Reading a nanobody interface with an SCP2 domain

The starting design is a nanobody of 125 residues, modelled against a largely helical face of an SCP2 sterol-binding domain-containing protein from Alphaproteobacteria. Every structure and binding outcome here is computed, and none has been measured.

Target sequence: MPVDQLTDQVRQRVTYAGAFGGRIKLDLNGEGTILLDGASAPPQVSNDDADSDATVKMSMDTLRGLLDGTQDPTLAFMTGKIKVDGSMGYAMKLASLLEE

Starting nanobody: QVQLVESGGGVVQPGRSLRLSCAASGSISSFNIIGWYRQAPGKQRELVASIVIRRDLTNYADSVKGRFTISRDNSKNTMYLQMNSLKPEDTAVYYCYALNAKYPFAPPEEREEYWGQGTQVTVSS

Co-folded model of the target and the binder:
Amino acid sequence: MPVDQLTDQVRQRVTYAGAFGGRIKLDLNGEGTILLDGASAPPQVSNDDADSDATVKMSMDTLRGLLDGTQDPTLAFMTGKIKVDGSMGYAMKLASLLEE
Amino acid sequence: QVQLVESGGGVVQPGRSLRLSCAASGSISSFNIIGWYRQAPGKQRELVASIVIRRDLTNYADSVKGRFTISRDNSKNTMYLQMNSLKPEDTAVYYCYALNAKYPFAPPEEREEYWGQGTQVTVSS
């Protein structure tokens, strides 16, 4: 339920986004995953736990804060609330997509 | 090139207040994030309070919420930390801090971090 609600919000954020050519995975600290597949426009969003070019780890509360604007992504990264594995370039793309 | 200079630290009794100031040699409104860190003996440096400049969004460590207030005066290029209801566990060296980063998640080599020299705050009977 909570992962589904967050997934729907992420899907809405990328509705008008262009293809970005890779895959970005949100790992919600083991409580679920959200995969953004940028091969098409709009990017396809699922809960598949597939290989990705970047995996961005955070809590569900952190993701809610990113989506509603109460959590700054740079501050979250420097304080350890967000951890990135893989391509920093795709992780930055995720941050821009979630900020509106 | 930007310098940050703290003032206002000292020794106070529990329950009292202190106000820290941090003067910047340049415009504080040009940073992405400004704030205050503290480091107690034997502990890691922790972010206590911050302002995300673009959104004017404040954030506080759980241990200080409701007691500390961060603020700024852009015309004086100064930020402040009002510390109320001080406790012995607030004893630390407090550092003012500023950050410029070109993008979210910038690695340390792509961030411009600025630190003050630190000011001691001691809360004891």

Residues are numbered sequentially along each chain, not by an antibody scheme. The nanobody's CDR3 loop sets Phe105 among the target's Pro73, Phe77, Ile82, Val84, Met88, Ala91 and Ala95, while its Tyr97 and Leu99 meet the target's Met78. In CDR1, Ile33 lies against the target's Thr74 and Leu75, and in CDR2, Arg54 forms a salt bridge with the target's Glu99. Each variant carries replacements in the nanobody and is compared with the template, the best design so far.

One variant has alanine in place of Pro104, which touches the target's Pro73 and Ala95, and tyrosine in place of Phe105, in its hydrophobic pocket. Where is it predicted to land relative to the template?

Result: Below it. Ala104 loses the target's Ala95, and Tyr105 gains Met92 but loses Val84 and Met88. A hydroxyl may suit this nonpolar pocket poorly, though either replacement could be responsible.

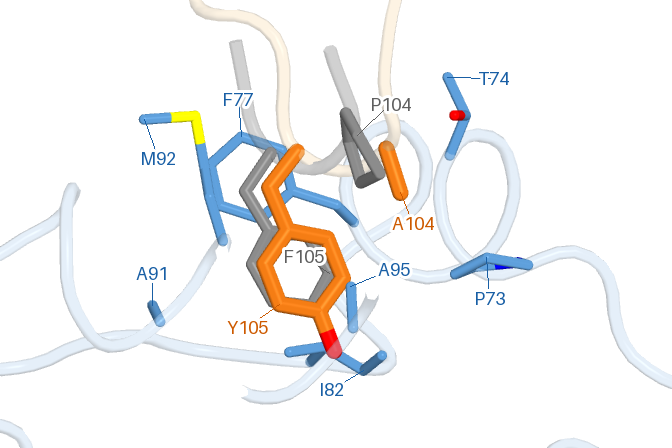
Tyr105 and Ala104 near the target's Pro73, Phe77 and Ala95, with old side chains gray, new ones orange and target residues blue. Here and below, any dashes link polar atoms that lie close in one sampled model; the description keeps to bonds found in a majority of the models.

Alanine goes in place of Ser50, which grazes the target's Leu75, and aspartate in place of Arg55, which grazes its Gly69 and Glu100. Does predicted binding rise?

Result: No, it falls. Ala50 settles against the target's Leu75, but Asp55 has no lasting contact and Phe105 loses the target's Met88. Nearby target glutamates probably disfavor another negative charge.

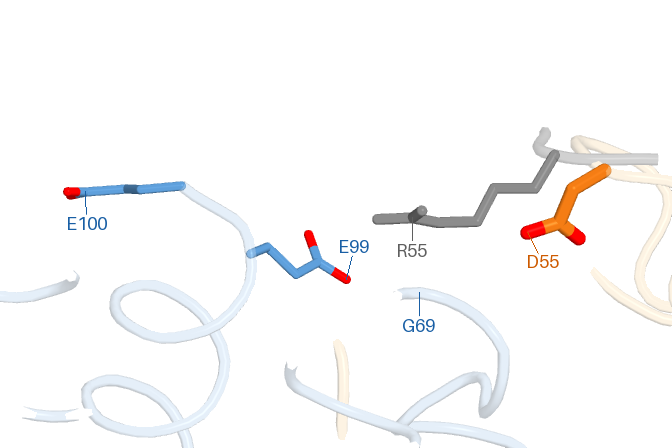
Aspartate in place of Arg55, with the target's Gly69, Glu99 and Glu100.

Take isoleucine in place of Pro104, beside the target's Pro73 and Ala95, and valine in place of Arg111, which brushes its Phe77 and Met78. Is this a predicted improvement?

Result: No, a large step backward, with no reliable placement on the target. A side chain branching close to the backbone may distort the loop at 104, but there are no contacts to confirm this.

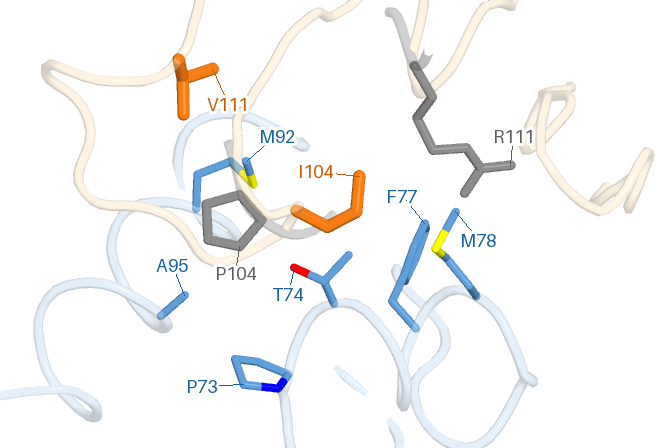
Ile104 and Val111, with the target's Pro73, Phe77, Met78 and Ala95.

With tryptophan in place of Arg55, near the target's Gly69 and Glu100, and methionine in place of Tyr97, against its Met78, is the variant predicted to bind more strongly?

Result: No, it appears to bind far more weakly, and its position is uncertain. Losing a positive charge near acidic residues, or a ring against methionine, could each contribute.

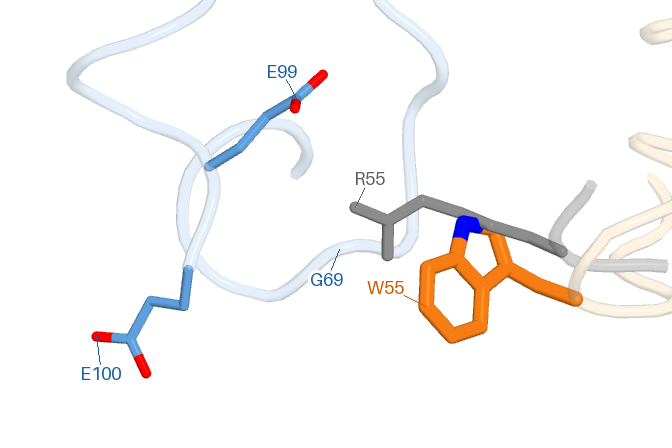
Tryptophan in place of Arg55, with the target's Gly69, Glu99 and Glu100.

Consider proline in place of Ile33, which meets the target's Thr74 and Leu75, and lysine in place of Arg55, by its Gly69 and Glu100. Where does the prediction put this variant?

Result: Far below the template, without a dependable binding arrangement. Lysine preserves the charge, so suspicion falls on proline, which restricts the backbone and offers less nonpolar reach.

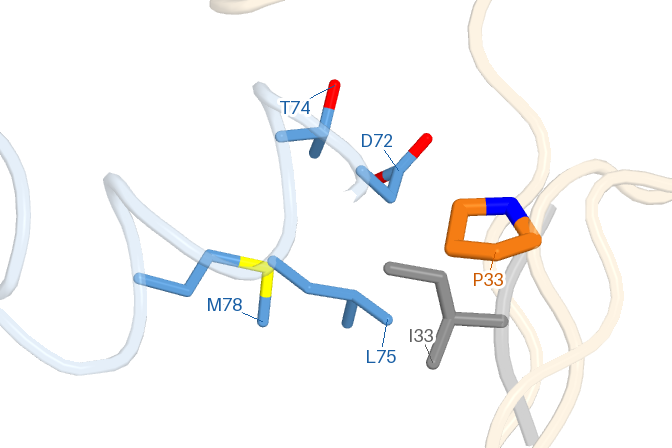
Proline in place of Ile33, with the target's Thr74, Leu75 and Met78.

Serine goes in place of Val52, against the target's Asp72, and arginine in place of Asn100, which has no stable target contact. Does predicted binding rise?

Result: Yes, it rises, and this variant becomes the template. Ser52 stays against the target's Asp72, while Arg100 makes no lasting contact. Arg55 gains a salt bridge to the target's Glu99 and Ile33 reaches its Met78, although Phe105 loses Met88. A small polar residue plausibly suits the aspartate better, but the replacements cannot be credited separately.

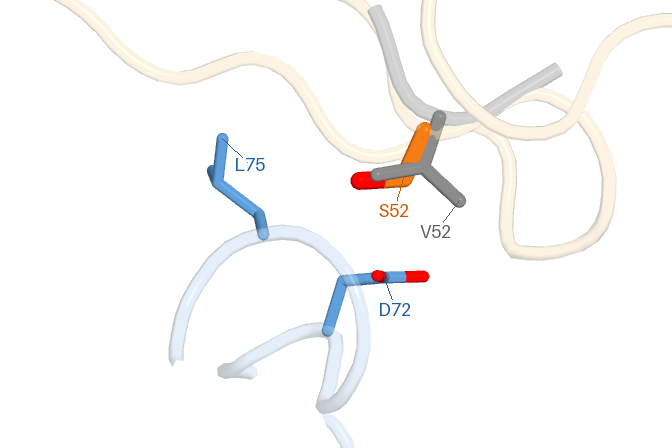
Serine in place of Val52, with the target's Asp72 and Leu75.

Arg55 now touches the target's Asp72 and Pro73 and pairs with its Glu99, while Pro104 meets its Pro73 and Ala95. Is lysine in place of Arg55, with methionine in place of Pro104, a predicted improvement?

Result: No, roughly equal, so the template stays. Lys55 keeps only the salt bridge, and Met104 adds the target's Met92. Leu57 and Phe105 gain contacts, but Ile33 and Leu99 lose the target's Met78, so gains and losses may cancel.

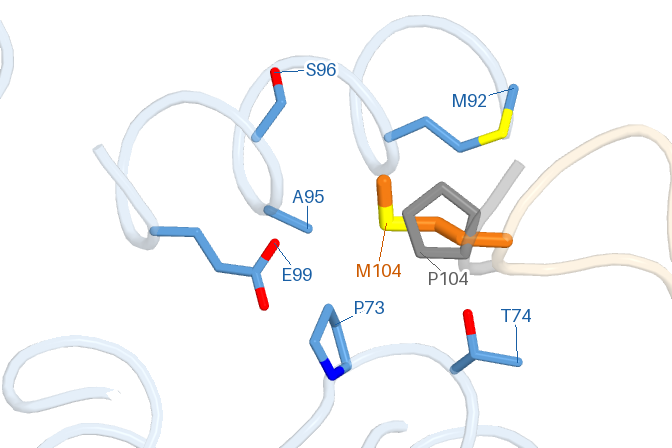
Methionine in place of Pro104, with the target's Pro73, Met92 and Ala95.

A variant has proline in place of Leu57, which rests on the target's Thr70, and isoleucine in place of the pocket residue Phe105. Is it predicted to bind more strongly?

Result: No, it appears much weaker and cannot be placed with confidence. Isoleucine may underfill the pocket, and proline may disturb CDR2.

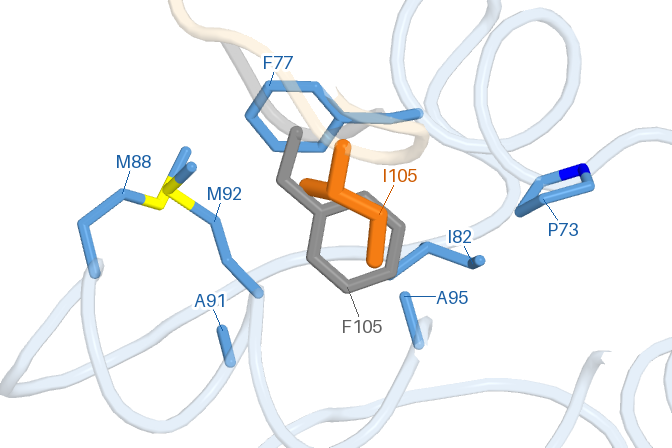
Isoleucine in place of Phe105, with the target's Pro73, Phe77, Ile82 and Ala91.

With proline in place of Tyr103, against the target's Met92, and leucine in place of Phe105 in the pocket, where is the variant predicted to land?

Result: Below the template. Pro103 keeps the target's Met92, and the backbone of Pro104 gains a hydrogen bond to its Thr74. However, Leu105 misses the target's Ile82, Val84 and Ala91, and Ile33 and Leu99 lose Met78. Being hydrophobic is probably not enough at 105 without the ring's reach.

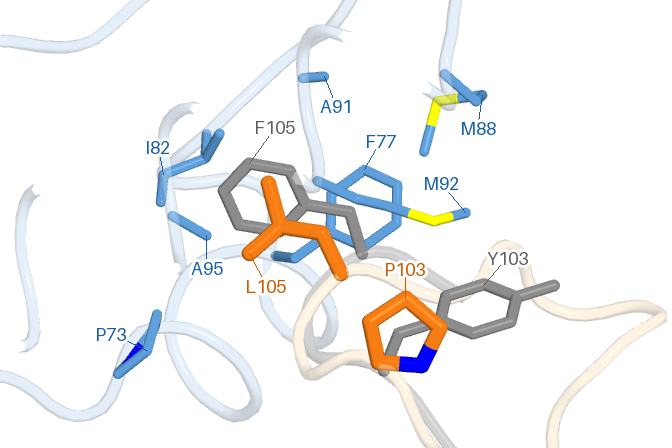
Leu105 and Pro103, with the target's Phe77, Ile82, Ala91 and Met92.

Valine goes in place of Ala101, which has no lasting target contact, and methionine in place of Pro104, beside the target's Pro73 and Ala95. Does predicted binding rise?

Result: Yes, it rises, and both replacements enter the template. Val101 brushes the target's Thr74, and Met104 keeps proline's partners. Phe105 adds the target's Met88 and Met92, though Ile33 loses Met78. The pair may seat the ring more fully in its pocket.

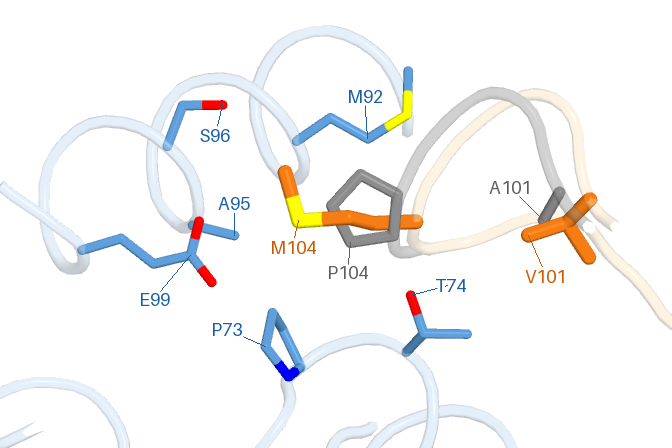
Met104 and Val101, with the target's Pro73, Thr74 and Ala95.

Take lysine in place of Arg55, which touches the target's Pro73 and pairs with its Asp72 and Glu99, and valine in place of Leu99, against its Met78. Is this a predicted improvement?

Result: Yes, an improvement, and the new template. Lys55 touches both target acids but forms a salt bridge only with Glu99. Val99 keeps the target's Met78, and Ile33 gains its Thr74. The smaller side chains may allow a closer fit, though the contacts do not clearly explain the gain.

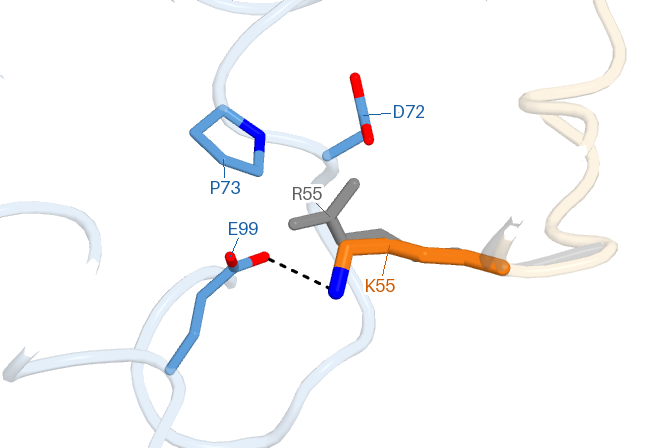
Lysine in place of Arg55, with the target's Asp72, Pro73 and Glu99.

Neither Pro108 nor Glu112 holds a contact with the target. With glutamate in place of Pro108 and tyrosine in place of Glu112, is stronger binding predicted?

Result: No, it appears comparable, and the template stays. Neither new residue engages the target, which probably explains the indifference.

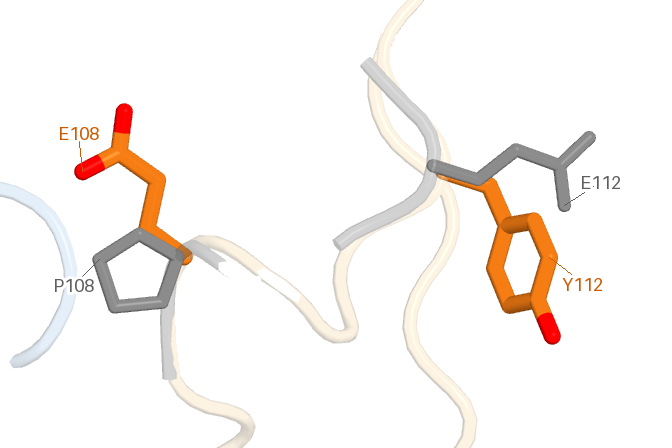
Glu108 and Tyr112, with no target residue close enough to draw.

Where is a variant predicted to land with serine in place of Asn32 and glutamate in place of Pro108, both positions without stable target contacts?

Result: On par with the template, which is retained. Both new side chains also stay clear of the target, suggesting some freedom here.

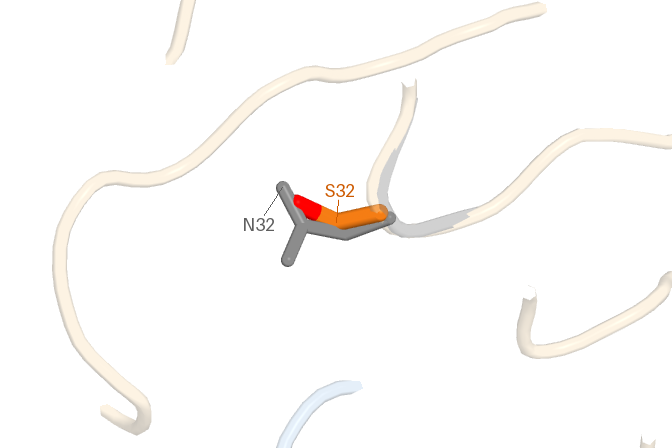
Serine in place of Asn32, with no target residue close enough to draw.

Lysine goes in place of Ser52, against the target's Asp72, and isoleucine in place of Pro107, which grazes its Phe77. Does predicted binding rise?

Result: No, it falls sharply, leaving no trustworthy placement. Lysine complements aspartate in charge but may be too long for the space, and losing proline could also reshape CDR3.

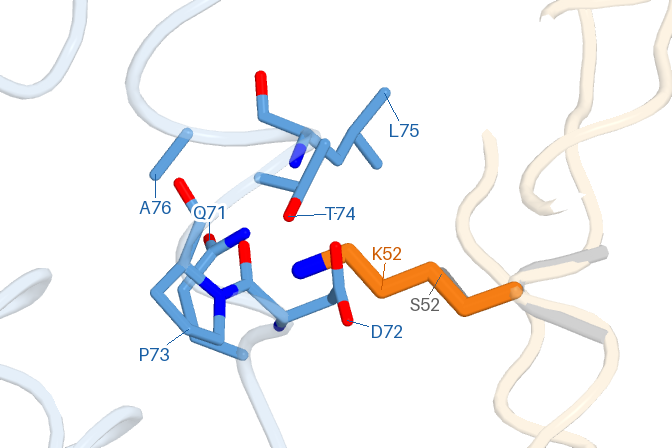
Lysine in place of Ser52, with the variant laid onto the template's pose near the target's Asp72, Thr74 and Leu75.

Is arginine in place of Ser52, beside the target's Asp72, together with tyrosine in place of the pocket residue Phe105, a predicted improvement?

Result: No, a large step backward, again with an unresolved position. Crowding at 52 and a hydroxyl in the nonpolar pocket are both plausible causes.

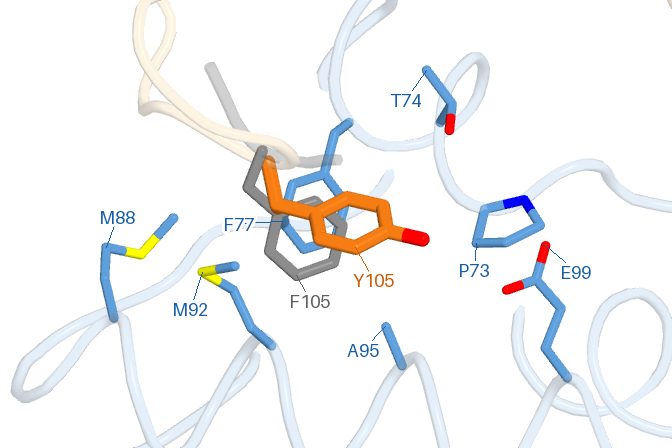
Tyrosine in place of Phe105, with the target's Pro73, Phe77, Met88 and Met92.

Consider valine in place of Ile33, which spans the target's Thr74, Leu75 and Met78, and phenylalanine in place of Ala106, which brushes its Phe77. Is stronger binding predicted?

Result: No, it appears far weaker. Val33 keeps only the target's Thr74, and Phe106 still just brushes Phe77. Ser52 gains a hydrogen bond to the target's Asp72 and Pro107 reaches Met88, but Lys55 loses its salt bridge and Phe105 loses Met88 and Met92. Valine seems too short, and the added ring may displace the loop.

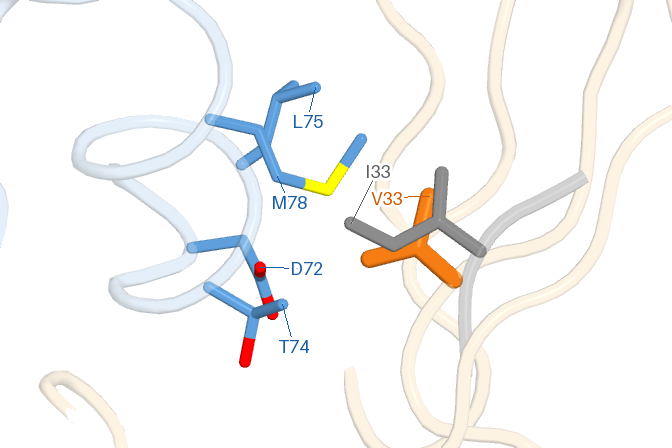
Valine in place of Ile33, with the target's Thr74, Leu75 and Met78.

With glutamate in place of the pocket residue Phe105 and methionine in place of Ala106, at the edge of the target's Phe77, where is the variant predicted to land?

Result: Far below the template. The nanobody shifts, and neither new residue holds a contact. Ser52 gains a hydrogen bond to the target's Asp72, but Val99, Tyr103 and Met104 lose its Met78, Met92 and Pro73, respectively. Burying a charge in this pocket is probably too costly.

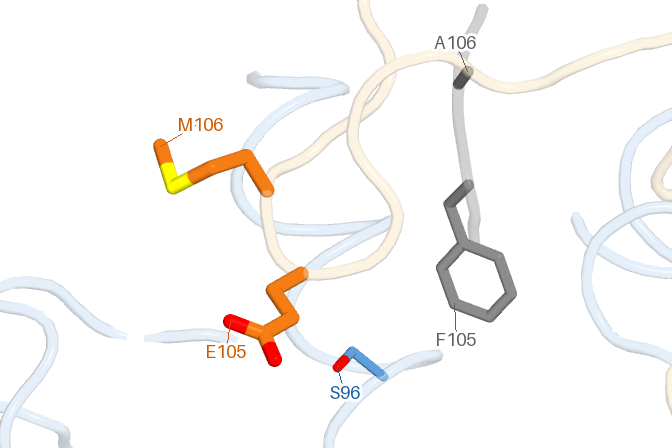
Glu105 and Met106 near the target's Ser96, with the old nanobody laid onto the new pose.

Tyrosine goes in place of Phe105 in the pocket, and histidine in place of Arg111, which now rests on the target's Met78. Does predicted binding rise?

Result: No, it falls steeply. Tyr105 loses the target's Pro73, Val84 and Met92, and His111 only grazes Met78. Contact with the target's Thr74 passes from Ile33 to Val101. The hydroxyl again seems a poor fit, though the shorter residue at 111 may share the blame.

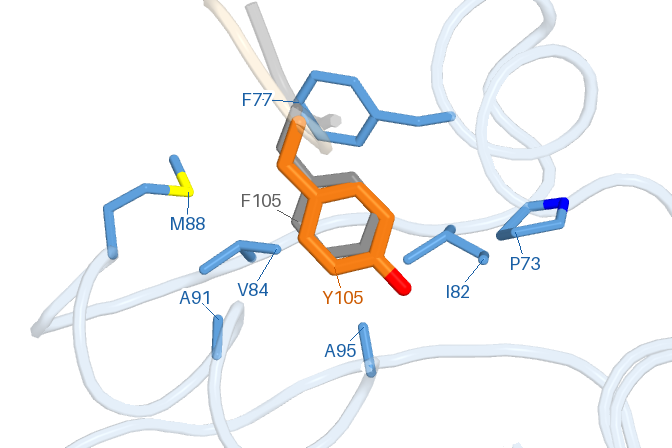
Tyrosine in place of Phe105, with the target's Pro73, Phe77, Ile82 and Val84.

The best design overall carries Ser52, Lys55, Val99, Arg100, Val101 and Met104. It is predicted to bind far better than the starting design, with moderate confidence in the modelled interface.

Final nanobody: QVQLVESGGGVVQPGRSLRLSCAASGSISSFNIIGWYRQAPGKQRELVASISIRKDLTNYADSVKGRFTISRDNSKNTMYLQMNSLKPEDTAVYYCYAVRVKYMFAPPEEREEYWGQGTQVTVSS

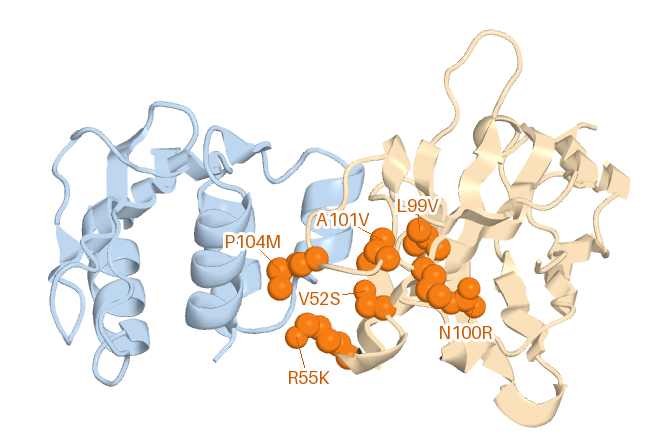
The final complex, with the target pale blue, the nanobody pale orange and side chains that differ from the start as orange spheres.

Because replacements come in pairs, preferences at single positions remain inferences. The predictions favor phenylalanine at nanobody position 105, filling the pocket lined by the target's Pro73, Phe77, Ile82, Val84, Met88, Ala91, Met92 and Ala95, with Tyr103 and a flexible, nonpolar Met104 at the rim. They favor isoleucine at 33 across the target's Thr74, Leu75 and Met78, with Tyr97, Val99 and the long Arg111 also covering Met78. In CDR2, they favor a small polar residue at 52 beside the target's Asp72, a positive charge at 55 for its Glu99, and Leu57 against its Thr70.

Nanobody positions 32, 108 and 112 appear tolerant. The predictions argue against tyrosine, aliphatic or charged residues at 105, long basic residues at 52, aspartate or tryptophan at 55, shortening Ile33, enlarging Ala106, and proline at 33, 57 or 103.